The target is a bacterial YCII-related domain-containing protein, or possibly one domain of it. The site comprises a helix, the adjoining loop and strands, and the C-terminal end of the chain shown.

Target sequence: MRFMMIVRATEDSEAGVLPSAEQLDAMMRYNMELARAGVLLAADGLHPSSGAIRISYPEPGGKAKITDGPFTEAKELIAGYTLIEVKTREEAIEWAKRMPDPHGFGAGQIELRQVFEPTDLTQDPQAQAKQYEMREHIQRQNP

Starting binder, an 81-residue minibinder: MSRFSEIVEEMTNKDLSEEEKADVGYSFGEEALSTNDREEIRELVKILRKLMKKFKKELGKDSSIYRLLRFIFLQLRRRLR

Here is the predicted structure of the unmutated complex.
């Protein structure tokens, strides 16, 4: 089972305030624990939404609309992500509870979401096999 | 580099369990990631690439030791940019 721990943005992170050295160290140690446990697939931070775009499709079959950042409602935005692979949902919850405050300000929020697997997306065995084959191909290209 | 050679030898010890190898690898990572010397980081990246190839072949890409070494490798490589 794969889960994504989504770090929500804050007003400070959206304004470009960086984590302290102590908070970066705490997050690095946490990521080392995930890696040692064999559950860490990927983890990264994201730039503030001031450099972002949104692409929307307001009309069926129509042209996409592009909206430049920054975006409002900072706590609804994403500041980082951590992708893990675990045996149970309970394991994922326990890992999420152990994450230190990712911003270090006491205002941080983490959202835990389960990632779709090919078996969740289709009942067609050939479509499932093609999805798994694509994942394996991409993974072989990433050391 | 001799300070890392003993840890590397221990990680490759066939008598250790996968969990024990990961614990040794964690100790390696703590010391490696605390290093600020760019030449030492370059040497560590070379060592890590060799170890990752070995453990991927022997234990697979989903093994705890491979995933741990890959995390350490990616962190150090980013510092060389």
């Amino acid at each position: 089972m794969r889960f994504m721990m989504i770090v929500r943005a804050t007003e400070d992170s959206e304004a470009g305030v960086l984590p302290s050295a102590e908070q970066l160290d705490a997050m690095m140690r946490y990521n080392m624990e995930l890696a040692r446990a064999g559950v860490l697939l990927a983890a990264d931070g994201l730039h503030p939404s001031s450099g972002a775009i949104r692409i929307s499709y307001p009309e069926p079959g129509g042209k996409a609309k592009i909206t430049d950042g920054p975006f409002t409602e900072a706590k609804e935005l994403i500041a980082g992500y951590t992708l893990i692979e675990v045996k149970t949902r309970e394991e994922a919850i326990e890992w999420a509870k152990r994450m230190p405050d990712p911003h270090g300000f006491g205002a941080g929020q983490i959202e835990l979401r389960q990632v779709f697997e090919p078996t969740d997306l289709t009942q067609d065995p050939q479509a499932q096999a093609k999805q798994y084959e694509m994942r394996e191909h991409i993974q072989r290209q990433n050391p | 580099m001799s300070r890392f050679s003993e840890i590397v030898e221990e990680m490759t010890n066939k008598d250790l369990s996968e969990e024990e190898k990961a614990d040794v690898g964690y100790s390696f990572g703590e010391e490696a990631l605390s290093t600020n010397d760019r030449e030492e980081i370059r040497e560590l990246v070379k060592i890590l690439r060799k170890l990752m190839k070995k453990f991927k072949k022997e234990l697979g890409k989903d093994s705890s030791i491979y995933r741990l070494l890959r995390f350490i490798f990616l962190q150090l490589r980013r510092r060389l940019r």

All structures and effects on binding described here are computed by structure prediction, not measured in a laboratory. The starting binder engages mainly through helices 2 and 4. Its Tyr26, Leu33, Leu68 and Phe71 gather around target Met32, while its Asp23, Glu30, Arg67 and Arg78 form salt bridges with target Arg36, Arg29, Glu85 and Asp44, respectively.

## Candidate 1

A22V with L68F leaves predicted binding about unchanged. Val22 rests against target Arg36, which alanine only grazes, and Phe68 covers target Met32, Ala35 and Arg36 as leucine does. The salt bridge from binder Glu30 disappears, perhaps offsetting any gain. The starting design remains the running best.

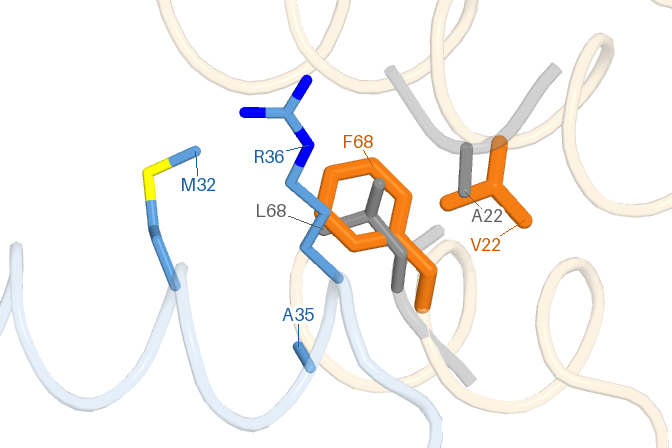
L68F and A22V beside target Met32, Ala35 and Arg36, with old side chains gray, new ones orange and target residues blue. Each close-up shows one of several predicted models, with close polar atoms joined by dashes; the text follows the consensus of the predictions, so the two can differ.

## Candidate 2

L33E with Y66W ranks worse and cannot be placed reliably on the target. Leu33 lies against target Met28 and Met32, a nonpolar surface that probably suits a carboxylate poorly. Tyr66 only brushes target Pro143, and the effect of enlarging it is unresolved.

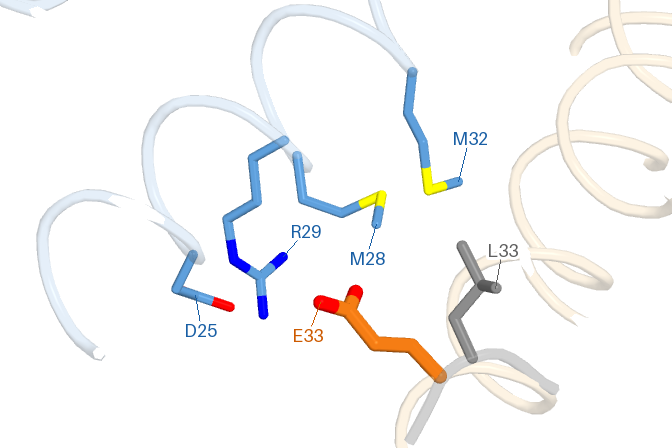
L33E near target Met28, Arg29 and Met32.

## Candidate 3

Together, A22W, R67L and R78K are predicted to impair binding severely, leaving no dependable pose. Leucine cannot reproduce Arg67's hydrogen bond to the target Gly38 backbone or its salt bridge with target Glu85. Trp22 might also crowd target Arg36, whereas Lys78 preserves the positive charge.

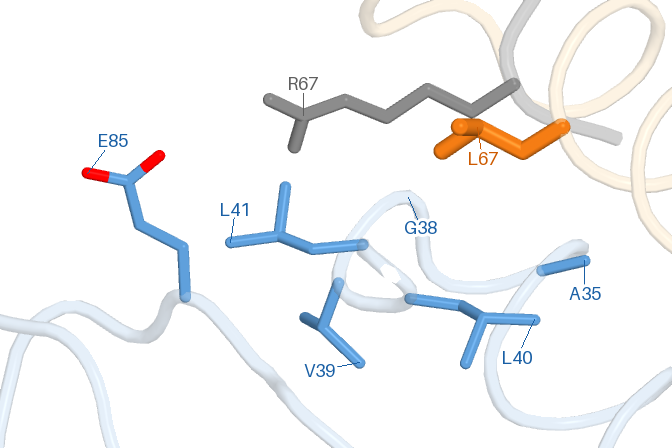
R67L near target Gly38 and Glu85.

## Candidate 4

With L33F and K61R, the modelled interaction gets stronger. Phe33 offers target Met28 and Met32 an aromatic face, often a good partner for methionine. In the binder's loop, Arg61 lies against target Gln139, which lysine scarcely reaches. Either swap could be responsible, and both enter the running best despite the loss of binder Glu30's salt bridge.

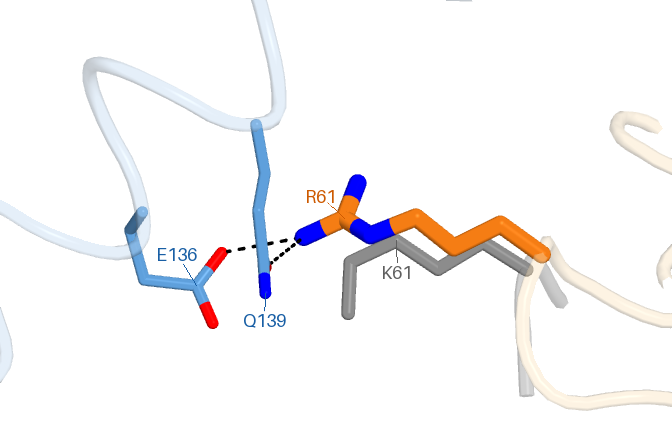
K61R near target Glu136 and Gln139.

## Candidate 5

G29I with E30D gives a much poorer predicted binder of uncertain placement. Both original helix 2 residues skim target Met32. A branched side chain may not fit where glycine sits, and aspartate both shortens the reach of position 30 and favors helices less.

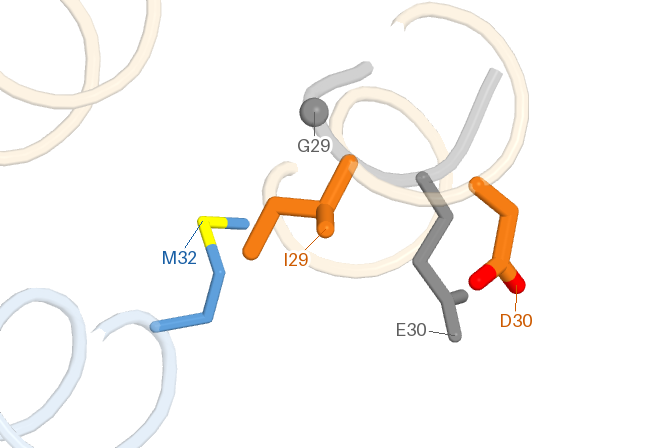
G29I and E30D near target Met32, with the variant laid onto the earlier design's pose.

## Candidate 6

The combination of D62K, F73W and R78K ranks better. Lys62 removes a negative charge near target Glu85, plausibly relieving repulsion, though it makes little contact itself. Trp73 reaches target Pro143, where phenylalanine has no consistent partner, and binder Arg49 joins it. Lys78 keeps the salt bridge with target Asp44. All three swaps pass into the running best.

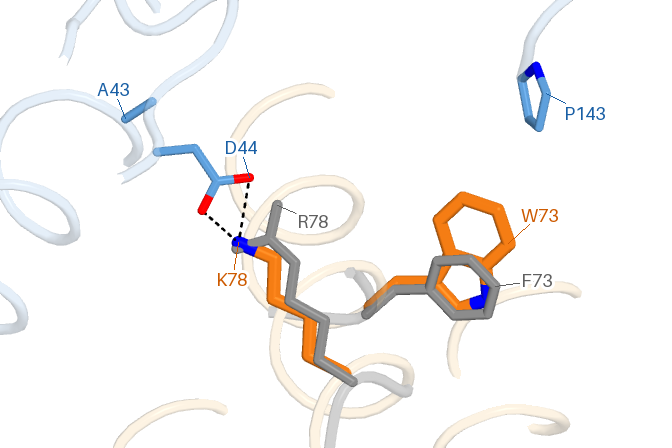
R78K and F73W with target Ala43, Asp44 and Pro143.

## Candidate 7

Predicted binding is far weaker with L68Y and F71L, and the pose is unreliable. In the running best, Phe71 spans target Met28, Asn31, Met32, Ala35 and Leu40, a patch leucine may underfill. Tyr68 could also bring a hydroxyl into the largely nonpolar contact around target Met32 and Ala35.

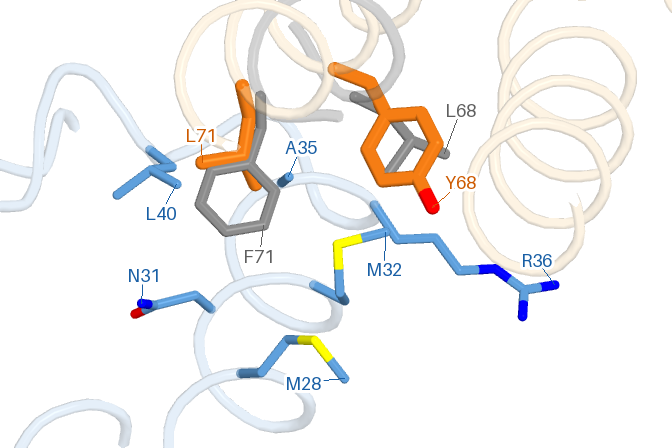
F71L and L68Y among target Asn31, Met32, Ala35, Arg36 and Leu40.

## Candidate 8

K62D, R67K and L68G together rank far worse, with no trustworthy pose. Asp62 restores the like charge near target Glu85, and Lys67 lacks the guanidinium group suited to bonding with target Gly38. Gly68 removes the side chain covering target Met32, Ala35 and Arg36. Any of these could contribute.

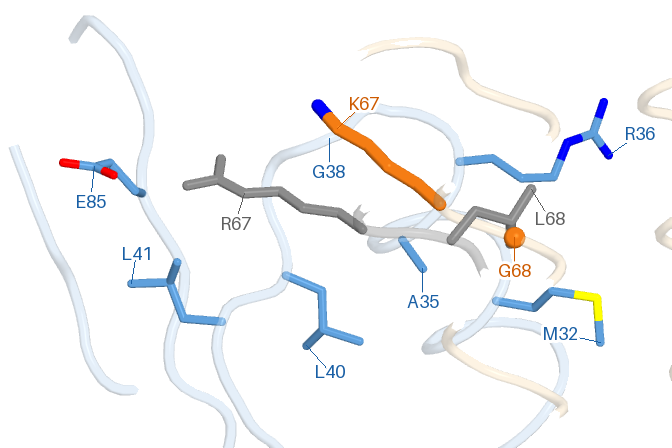
R67K and L68G near target Met32, Ala35, Arg36, Gly38 and Glu85.

## Candidate 9

The modelled interaction gets much weaker with F33L, S64M and F71I, and the binder's position is uncertain. Both aromatic rings beside target Met28 and Met32 give way to smaller side chains. Met64 also adds bulk where serine just clears target residues Ala35 to Gly38.

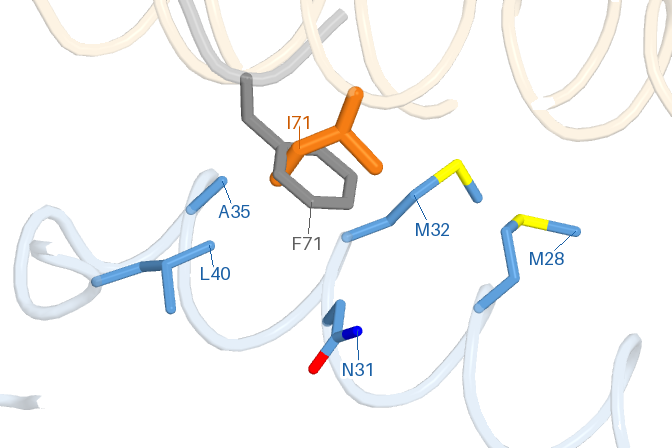
F71I among target Met28, Asn31, Met32, Ala35 and Leu40.

## Candidate 10

R70L, F71S and K78R yield a far poorer predicted binder. Leu70 loses arginine's hydrogen bond to the target Pro143 backbone, and Ser71 hardly meets the patch that phenylalanine fills. Arg78 keeps its bridge to target Asp44 and adds a bond to the target Ala43 backbone, which apparently cannot compensate.

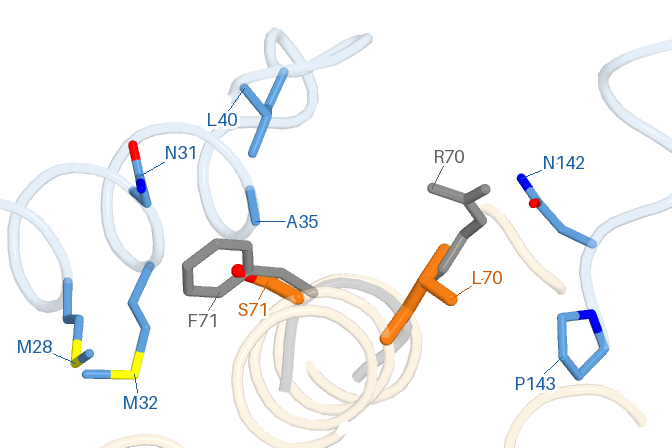
F71S and R70L near target Asn31, Met32, Ala35, Leu40 and Pro143.

## Candidate 11

Combining F33L, S64W and R70I is predicted to impair binding greatly, and no credible pose emerges. Trp64 may be too large beside target Arg36 and Gly38. Ile70 has no side-chain donor for target Pro143, and Leu33 offers the target methionines less surface.

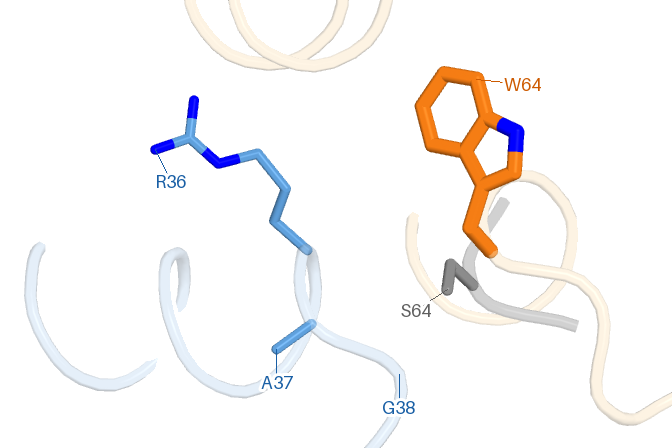
S64W near target Arg36, Ala37 and Gly38, with the variant laid onto the earlier design's pose.

## Candidate 12

F33L with L59Y ranks worse. Leu33 still touches target Met28 and Met32, while position 59, in helix 3, has no lasting target contact either way. This suggests that phenylalanine fits the methionines better, although Tyr59 could act through the binder's fold.

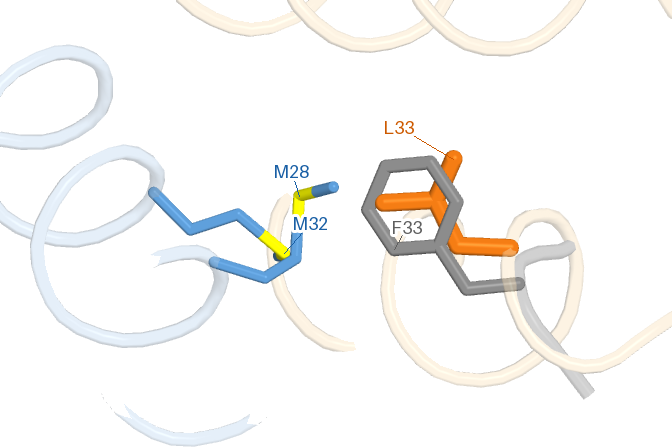
F33L beside target Met28 and Met32.

## Candidate 13

G29V and R61H make predicted binding much weaker. Val29 presses on target Met32, and His61 still meets target Gln139. New hydrogen bonds form at the target's C-terminal end, but binder Leu68 loses target Met32 and Arg36, and binder Arg70 loses its bond to Pro143. As with Ile29, added bulk may displace neighboring contacts.

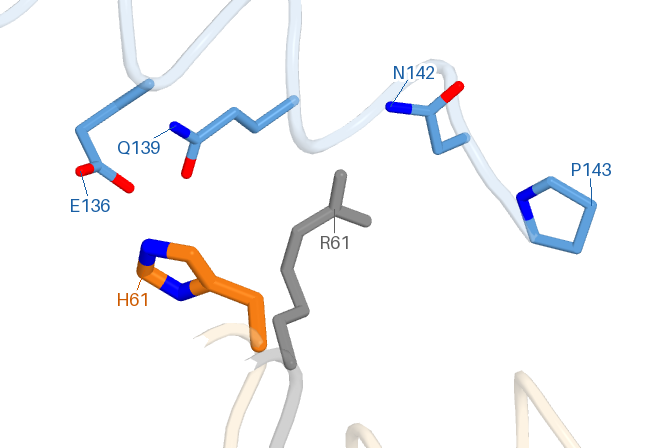
R61H near target Glu136, Gln139, Asn142 and Pro143.

## Candidate 14

Y66L with R67Y ranks far worse. Leu66 gives up a marginal contact with target Pro143. Tyr67 lies against target Ala35 and Gly38 but lacks arginine's hydrogen bond and salt bridge, and binder Arg70's hydrogen bond also goes. New salt bridges from binder Glu30 and Arg61 seem not to cover these losses.

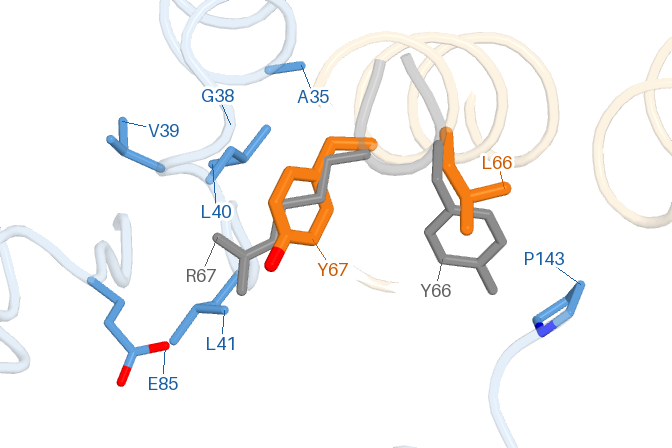
R67Y and Y66L near target Ala35, Gly38, Glu85 and Pro143.

## Candidate 15

The pair F33L and R67F is a much poorer predicted binder. Leu33 retains both methionine contacts, and Phe67 leans on target Ala35 and Gly38 without arginine's polar bonds. The drop exceeds that of candidate 12, which shares F33L, pointing to Arg67 as important.

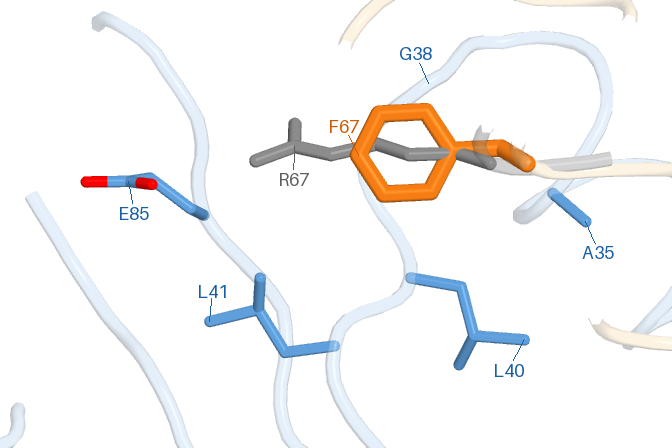
R67F near target Ala35, Gly38 and Glu85.

## Candidate 16

With L68N, R70Q and K78L, the modelled interaction gets far weaker and the pose becomes doubtful. Asn68 puts a polar group where leucine covers target Met32 and Ala35. The shorter Gln70 may miss target Pro143, and Leu78 cannot pair with target Asp44.

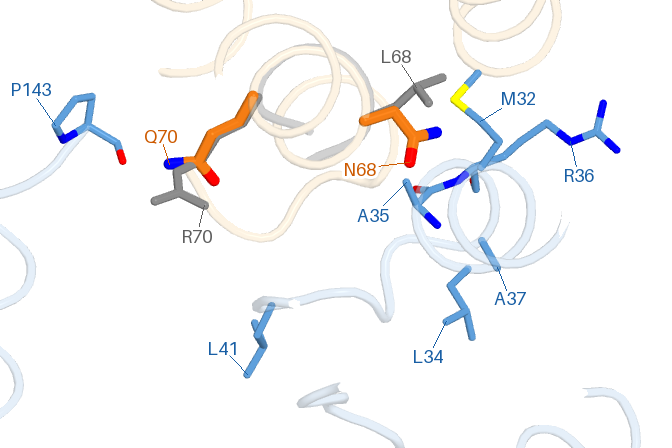
L68N and R70Q near target Met32, Ala35, Arg36 and Pro143, with the variant laid onto the earlier design's pose.

## Candidate 17

S64G with F71Y is predicted to improve binding. Tyr71 keeps a ring against target Asn31, Met32 and Leu40 and adds a hydrogen bond to Asn31. Gly64, like serine, only skirts the target, but may allow a closer approach. Binder Glu30 regains its salt bridge and binder Tyr66 bonds to the target Pro143 backbone, while binder Arg67 loses target Glu85. Both swaps join the running best, their separate effects unknown.

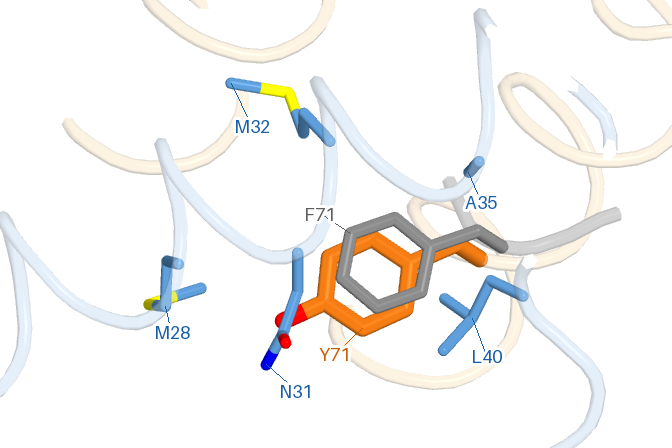
F71Y among target Asn31, Met32, Ala35 and Leu40.

## Candidate 18

E30S with Y66A ranks about level with the running best and is not carried forward. Ser30 replaces the salt bridge to target Arg29 with a hydrogen bond, and Ala66 drops the bond to target Pro143. Both original contacts appear dispensable, although gains elsewhere, including binder Arg67 bonding to the target Leu40 backbone, may mask a cost.

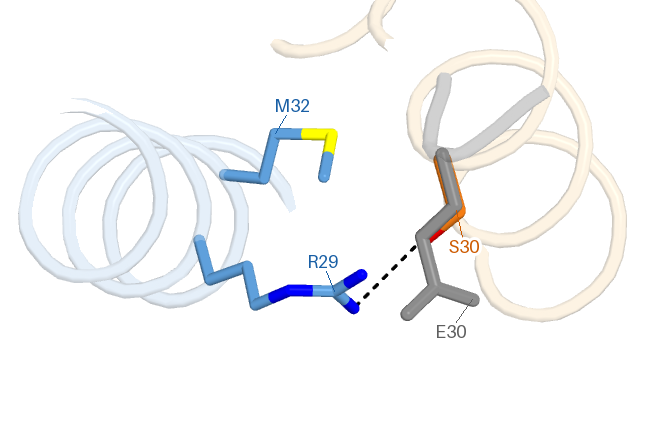
E30S near target Arg29 and Met32.

## The overall best design

Candidate 17 is the best design, carrying L33F, K61R, D62K, S64G, F71Y, F73W and R78K. It ranks far better than the start, and its interface is predicted with confidence.

Final sequence: MSRFSEIVEEMTNKDLSEEEKADVGYSFGEEAFSTNDREEIRELVKILRKLMKKFKKELGRKSGIYRLLRYIWLQLRKRLR

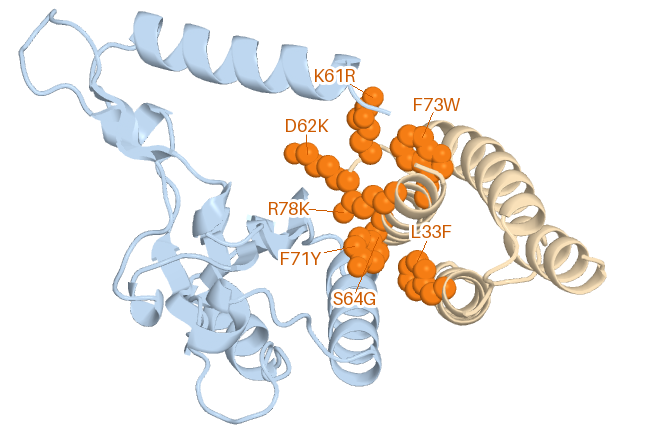
The final complex, with the target pale blue, the binder pale orange and side chains that differ from the start as orange spheres.

## What the target wants

The predictions favor a mostly nonpolar core around target Met32, built from binder Tyr26, Phe33, Leu68, Tyr71 and Ile72. Positions 33 and 71 do best with aromatic rings, with tyrosine at 71 also bonding to target Asn31. Position 68 appears to need a sizeable hydrophobic side chain, either leucine or phenylalanine.

Around this core, they favor binder arginines that reach target backbone: Arg67 to Gly38, Arg70 to Pro143, and Arg61 to Gln139 and Asn142. Binder Trp73 against target Pro143, lysine or arginine at 78 facing target Asp44, and binder Asp23 facing target Arg36 complete the rim. Positions 30 and 66 seem more forgiving.

The predictions disfavor bulk at binder positions 29 and 64, negative charge at 33 or 62, small or polar residues at 68, non-aromatic residues at 71, and replacement of Arg67 or Arg70. Because every candidate combines swaps, these preferences are inferred from recurring patterns and not from isolated changes.